Biochemist: How does a small protein grip a site that mixes acidic and basic side chains with aromatic rings and bare glycine backbone? The target is the nucleotide triphosphate diphosphatase NUDT15 from gobies (Gobiidae), possibly just one domain.

Target sequence: FSAGEAARCGVGVLVTDSQHAGSVLLGKRKNSTGHGKYQLPGGHLEFGESWEACAEREVLEEAGVHLKHVCFAFVVNSVKLDEVYHYVTVFMRGELDRGRSAEPRNMEPDKNEGWTWTGWDEFPPNDQLFMPLADLRRQGFNPFKDQPDTQSQGS

The starting minibinder has 80 residues: SLREQVASARSAREVYEYVLNQARAASGSDEPSVEVLDAVIEELEEILAERRRAGGSTSPVTDEELAYAIRQLRKDAGWY

Predicted structure:
Amino acid sequence: FSAGEAARCGVGVLVTDSQHAGSVLLGKRKNSTGHGKYQLPGGHLEFGESWEACAEREVLEEAGVHLKHVCFAFVVNSVKLDEVYHYVTVFMRGELDRGRSAEPRNMEPDKNEGWTWTGWDEFPPNDQLFMPLADLRRQGFNPFKDQPDTQSQGS
Amino acid sequence: SLREQVASARSAREVYEYVLNQARAASGSDEPSVEVLDAVIEELEEILAERRRAGGSTSPVTDEELAYAIRQLRKDAGWY
Repeated sequence: FSAGEAARCGVGVLVTDSQHAGSVLLGKRKNSTGHGKYQLPGGHLEFGESWEACAEREVLEEAGVHLKHVCFAFVVNSVKLDEVYHYVTVFMRGELDRGRSAEPRNMEPDKNEGWTWTGWDEFPPNDQLFMPLADLRRQGFNPFKDQPDTQSQGS
Repeated sequence: SLREQVASARSAREVYEYVLNQARAASGSDEPSVEVLDAVIEELEEILAERRRAGGSTSPVTDEELAYAIRQLRKDAGWY
């Protein structure tokens, strides 16, 4: 059923918070296999899972917080054939639900160095970002200026 | 085999550790190659898909626990 070279789908989550304007959660992957890139919370889209459910599950699993107002933000197609890598990444946006959660926690300290509220304009250089996140930024996407001409797409 | 080990494992941690040890042996190194990790991840994904198509498994490790182990291995491989 699954093929070794099939494209995979992932979800990356732009977690925002009213107490940290202009910032999203950003963490550095631990270098267990030689990779120390910065990432958003996120992961592989599991069979049968909606994009919203995946976003909520990954953020709870990795940062220990609940989200509200989860919605679609963007999608990128990331291909690097010399590493046999192909992910379509759906970027979801979600606001920290302060009614249900305190500050984010590092729930997987073996895999992530911790979460920091990082201003979108203060991100590390793209070559230090996990590839789908770097691809998102190369598109000129800004989660704090989603619709410069029209306020909404109706989603 | 990997299928036999998944069937007998008692926790997500046991699956995770067994798979890492298999990847190390296949790579000849304590730091397994990404190619080897990808191959074992794909095999685990096949096992999970087969379990879901069959409507379940008698394994002590649930489908959710197996999915969790796979997610941890993807992080080791540098993927999601």

Structural biologist: Burying those charges costs hydration, so they need partners, while the flat surfaces need a close fit. Every structure and binding outcome here is computed, and none is measured.

Biochemist: With the starting design as the incumbent, what's the predicted outcome of the binder mutations Q72N and R74H?

Structural biologist: A large reduction. In the incumbent's fourth helix, Q72 hydrogen-bonds to target E108 and rests against K111, while R74 lies against target H44 and forms a salt bridge with target E46. The mutant has no reliable pose. Both replacements are shorter and histidine is mostly neutral, so lost reach or charge could be responsible.

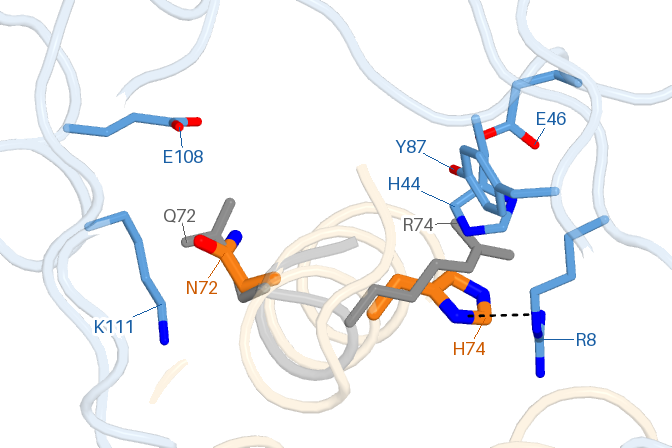
R74H and Q72N near target H44, E46, E108 and K111, with old side chains gray, new ones orange and target residues blue. These views use one predicted model apiece and draw its polar contacts as dashes; the description keeps to bonds found in a majority of the models.

Biochemist: Is Y16L with E45K a predicted improvement?

Structural biologist: No, a regression. Leucine in the second helix cannot make Y16's hydrogen bond to target K111, and position 45 has no steady contact either way. Backbone hydrogen bonds from binder K75 and D76 to target R29 and T33 also disappear.

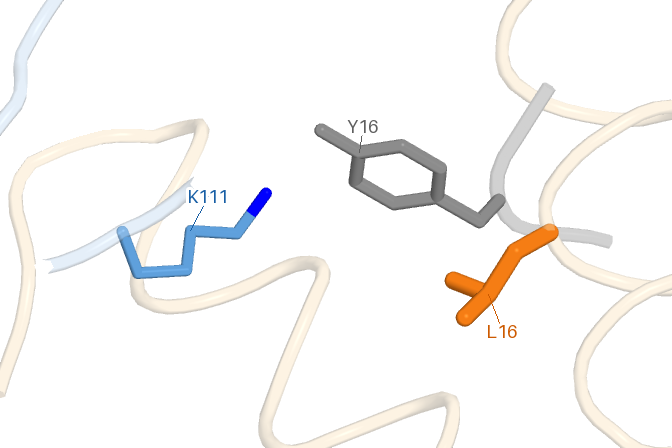
Y16L beside target K111.

Biochemist: What do E45W and E46H do to modelled binding?

Structural biologist: Nothing notable. In the binder's third helix, W45 gains contact with target F47, while position 46 stays unengaged. Binder W79 also settles against target H44. The added contact brings no evident benefit, and the incumbent stays.

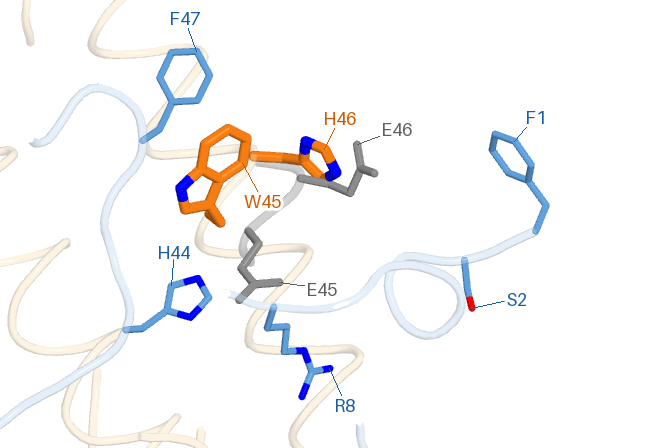
E45W and E46H near target R8, H44 and F47.

Biochemist: How does R52I with Y80N compare with the incumbent in predicted affinity?

Structural biologist: It falls far short, with no dependable placement. R52 only grazes target F47, but the terminal Y80 fills a pocket lined by target G10, G42, G43, Y87, T89, F130 and P132, hydrogen-bonding to T89. Glycines let a ring lie close to the backbone, so losing that ring is the likelier cause.

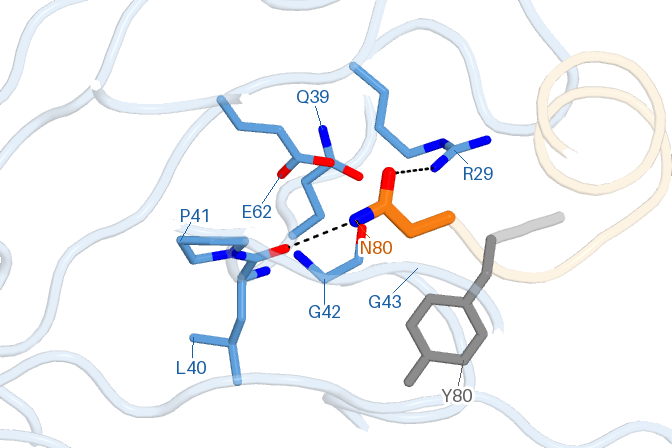
Y80N near target R29, G42, G43 and E62.

Biochemist: What outcome is predicted for E35Y, D38E and V40F?

Structural biologist: An improvement, making this the incumbent. None of these third-helix positions had a steady contact. Now Y35 leans on target V84, and the longer E38 reaches target R8 for a salt bridge and the G4 backbone for a hydrogen bond. F40 stays unengaged, and binder D76 loses its backbone bond to target T33. The wider footprint plausibly helps, though no mutation is isolated.

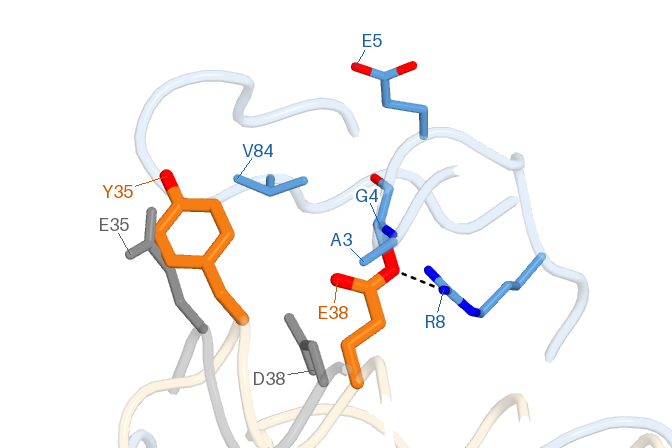
D38E and E35Y near target G4, R8 and V84.

Biochemist: Do V34L, E42L and R74Q improve predicted binding?

Structural biologist: No, they set it back. Position 34 remains marginal. L42 gives up glutamate's bonds to target R8 and the G4 backbone. Q74 hydrogen-bonds to target H44 but, being neutral, loses the salt bridge to target E46. Binder Y68, W79 and Y80 also lose contacts with target E108, R29 and P132, respectively, though W79 gains H44.

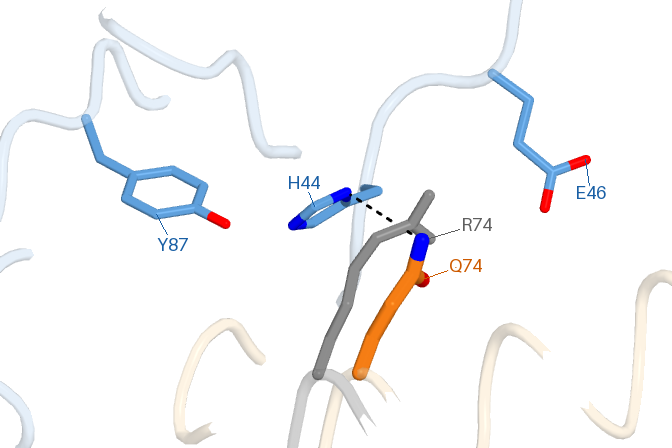
R74Q beside target H44, E46 and Y87.

Biochemist: What do E42D, R71I and R74K do to modelled binding?

Structural biologist: They weaken it greatly, leaving the pose uncertain. In the incumbent's fourth helix, R71 bridges target E46 and E61 while lying against the like-charged target R57. Isoleucine cannot form those salt bridges, and the shorter D42 and K74 may also miss their partners.

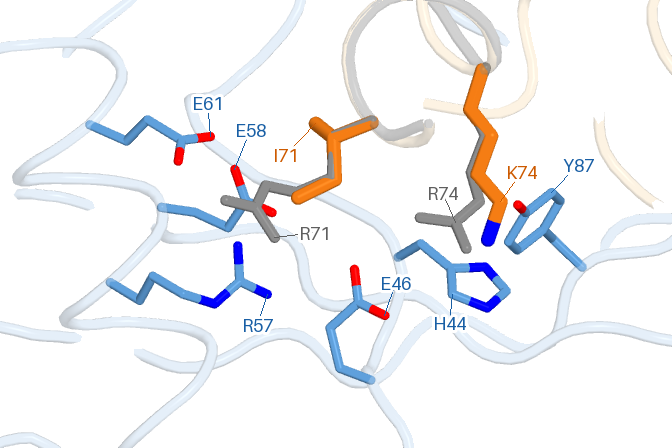
R71I and R74K laid onto the incumbent's pose, near target H44, E46, R57 and E61.

Biochemist: How does E43G with R71K compare in expected affinity?

Structural biologist: It falls well below the incumbent and finds no convincing pose. Lysine keeps the charge but lacks the broad, flat guanidinium that can span carboxylates and stack on another arginine. Binder E43 only brushes target F1, though glycine could destabilize its helix.

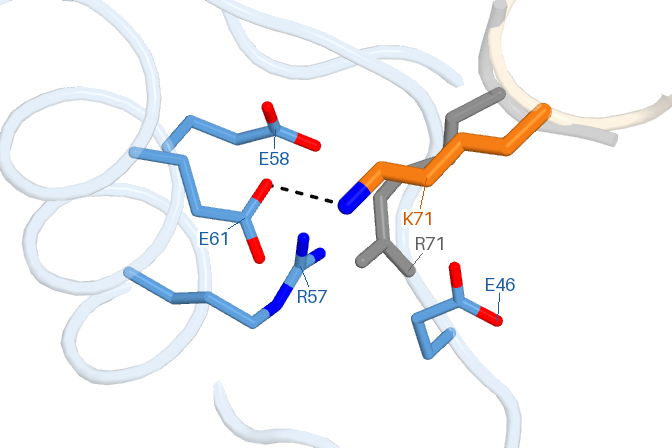
R71K among target E46, R57, E58 and E61.

Biochemist: What's the computed outcome of V34L with R71E?

Structural biologist: A large reduction, without a trustworthy pose. V34 merely skims target T33 and E83, and an earlier mutant with L34 still docks. That points to E71, which would face target E46 and E61 with a repelling charge.

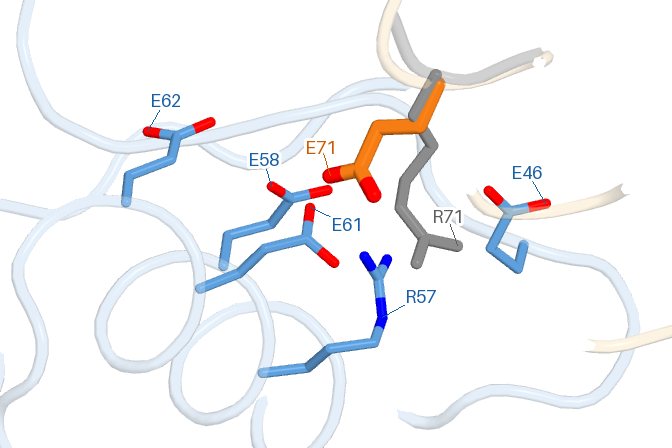
R71E laid onto the incumbent's pose, near target E46, R57 and E61.

Biochemist: Is D76N with Y80H predicted to bind better?

Structural biologist: No, far worse, and its placement is unresolved. Asparagine removes the charge behind D76's salt bridge to target K111. Histidine is aromatic, but smaller and more polar than tyrosine, and may underfill the pocket. Either could matter.

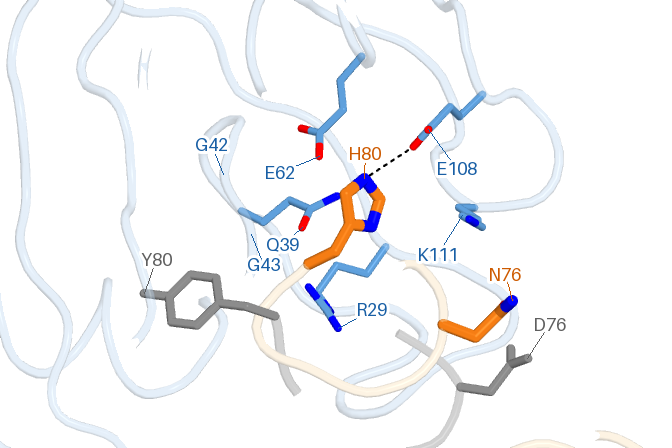
Y80H and D76N near target G42, G43, E108 and K111.

Biochemist: What do E38D, Y68W and K75I do to predicted binding?

Structural biologist: They weaken it sharply, and no clear pose emerges. In the incumbent, K75 forms salt bridges with target E62 and E108, which isoleucine would leave unpartnered. W68 lacks the hydroxyl of Y68, which bonds to target E108 and sits against E61. D38 restores the shorter starting residue, which is compatible with docking, so I suspect the other two.

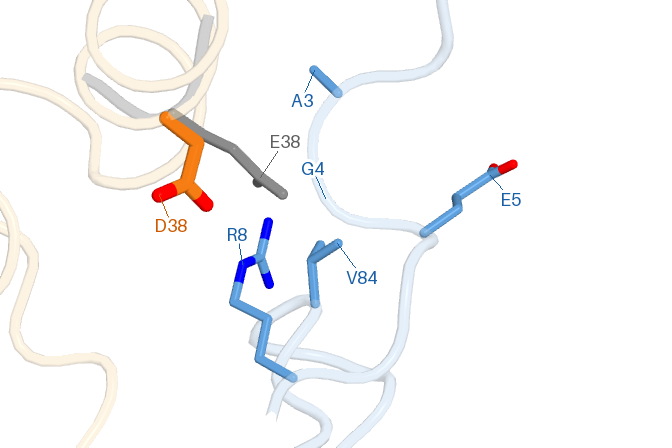
E38D laid onto the incumbent's pose, near target G4, R8 and V84.

Biochemist: How do Y16L, A77F and Y80Q together compare in modelled affinity?

Structural biologist: Far below the incumbent, with no settled pose. L16 again cannot bond to target K111, F77 adds bulk where alanine just reaches target T33, and Q80 removes the pocket's ring. L16 docks in an earlier mutant, so crowding or the missing ring seems more important.

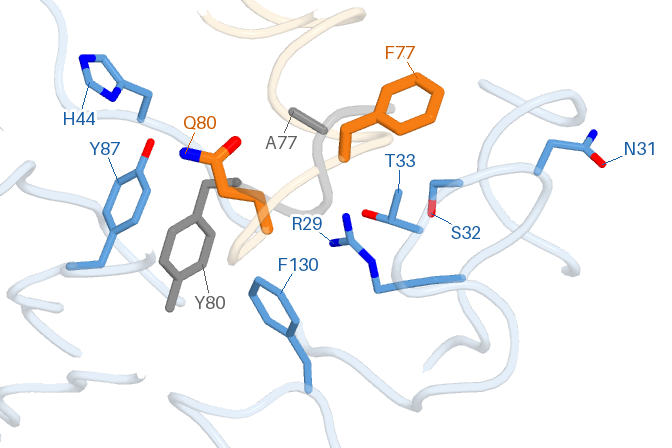
Y80Q and A77F laid onto the incumbent's pose, near target T33, Y87 and F130.

Biochemist: What's the predicted outcome of E43T with R71K?

Structural biologist: Another large reduction, with the pose in doubt. Binder position 43 had little contact to lose. Getting this result with both threonine and glycine there suggests that lysine cannot replace R71 between the target's acids, although neither partner mutation favors a helix.

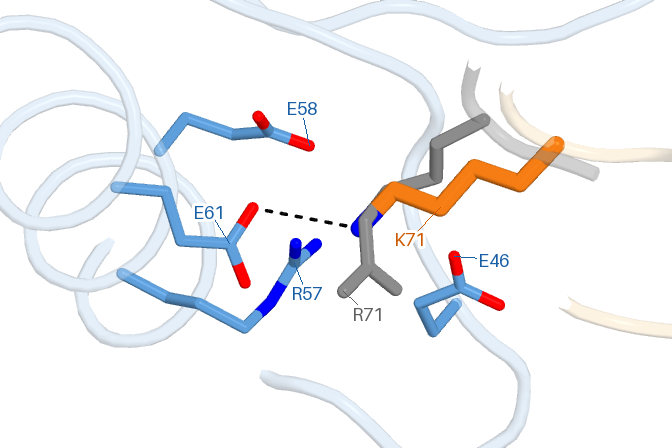
R71K near target E46, R57, E58 and E61.

Biochemist: Are E31A, D76E and Y80R a predicted improvement?

Structural biologist: No, a severe regression, lacking a credible pose. The binder's loop residue E31 has no steady contact. E76 keeps the charge for target K111 but changes its reach, while R80 would put a charge into a largely uncharged pocket.

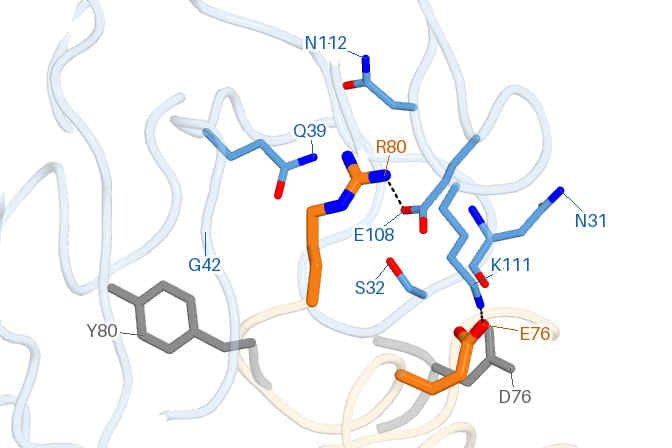
Y80R and D76E near target Q39, G42, E108 and K111.

Biochemist: What do E38S and Y80R do to expected binding?

Structural biologist: They weaken it heavily, again leaving no firm placement. Serine cannot keep the salt bridge to target R8, but the starting design docks without that. Arginine replacing the pocket's ring is the stronger suspect, now with binder D76 intact.

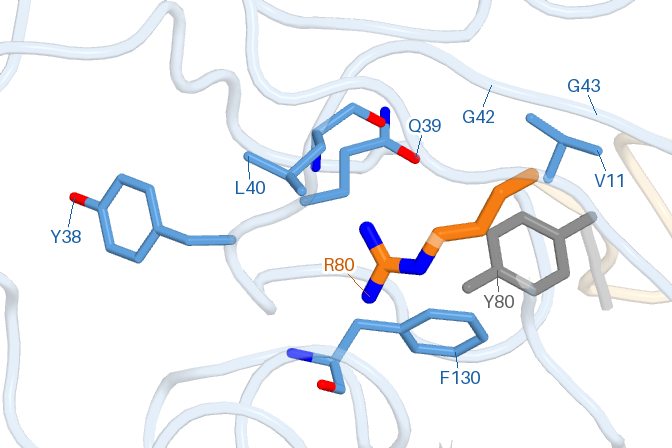
Y80R near target V11, G42, G43 and F130.

Biochemist: How does E42N with Y80W compare in predicted affinity?

Structural biologist: It outperforms the incumbent and replaces it. W80 keeps tyrosine's contacts, including the hydrogen bond to target T89, and extends to target V11, G12 and G42. N42 trades glutamate's salt bridge to target R8 for a hydrogen bond and loses the G4 backbone. R8 now pairs with binder E45 rather than E38, and lies near the like-charged binder R74. Better pocket filling is a plausible reason, but the mutations come together.

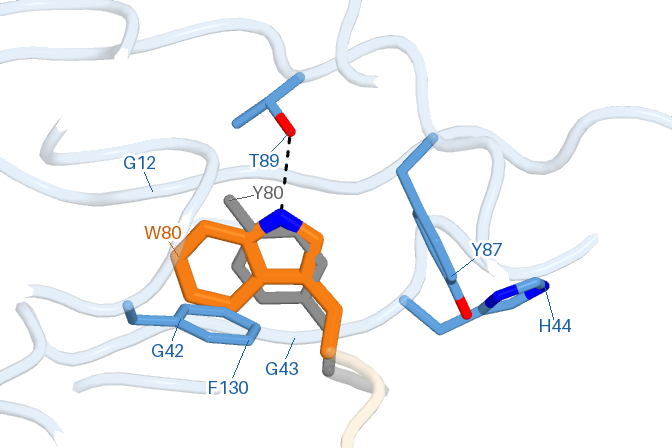
Y80W among target G12, G42, G43, Y87, T89 and F130.

Biochemist: What's the modelled outcome of Y35E, Y68K and Q72S?

Structural biologist: A reduction. E35 loses the contact with target V84, K68 scarcely reaches target E61, and neither K68 nor S72 keeps its predecessor's hydrogen bond to target E108. Binder K75 also leaves E108, bonding to the target's G42 backbone near R29. W80 gains target F91, but that apparently cannot offset the losses.

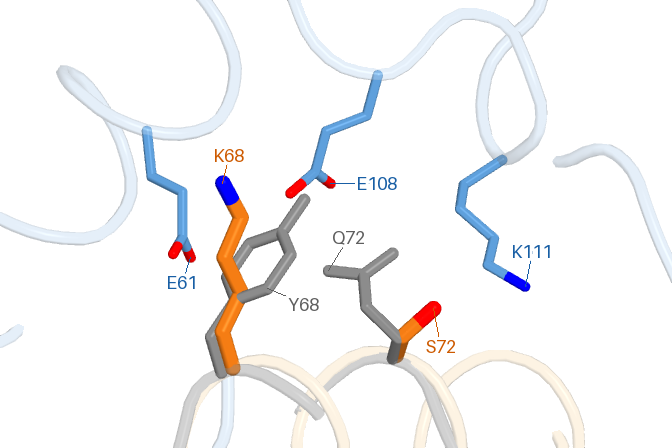
Q72S and Y68K near target E61, E108 and K111.

Biochemist: Does E31D with E45L improve predicted binding?

Structural biologist: No, it is neither better nor worse, so the incumbent stays. Position 31 remains at the fringe, by target T33. L45 loses the salt bridge to target R8 and binder N42 loses its hydrogen bond there, but binder E38 resumes the pairing. R8 seems able to switch partners.

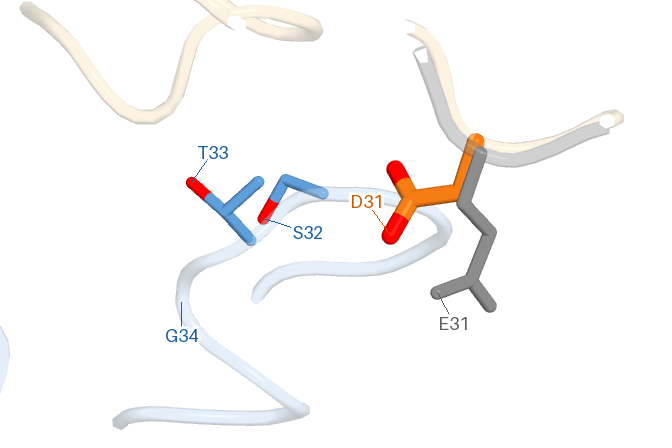
E31D beside target S32, T33 and G34.

Biochemist: Which design comes out best overall?

Structural biologist: The one carrying E35Y, D38E, V40F, E42N and Y80W. It has a confidently modelled interface and is predicted to bind far better than the start.

Its sequence is: SLREQVASARSAREVYEYVLNQARAASGSDEPSVYVLEAFINELEEILAERRRAGGSTSPVTDEELAYAIRQLRKDAGWW

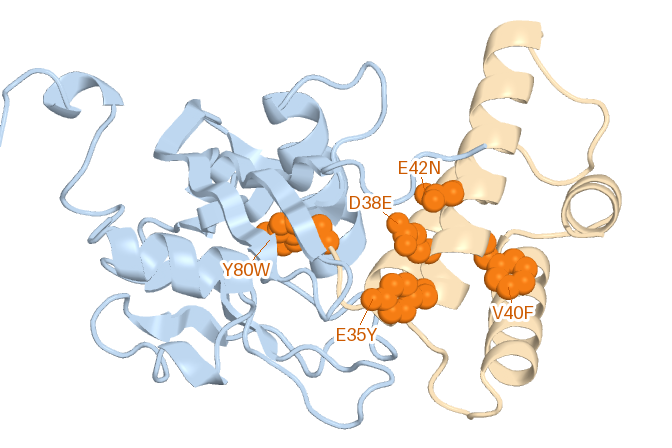
The whole final complex, with the target pale blue, the binder pale orange and side chains that differ from the start as orange spheres.

Biochemist: So what does this target want from a binder?

Structural biologist: The predictions favor a large aromatic at binder position 80, with tryptophan in the best design, filling the glycine-lined pocket and hydrogen-bonding to target T89. Beside it, binder W79 lies against target Y85 and Y87.

Along the fourth helix, they favor R71 between target E46 and E61, R74 by target H44 and E46, K75 between target E62 and E108, and D76 facing target K111. Binder Y68 and Q72 supply hydrogen bonds to target E108, and binder Y16 supplies one to K111. On the third helix, they favor Y35 against target V84 and an acid within reach of target R8.

Since every mutant combines mutations, these preferences are inferences. The predictions argue against small or charged residues at 80, replacing R71 even with lysine, and stripping the partners from the target's acidic side chains.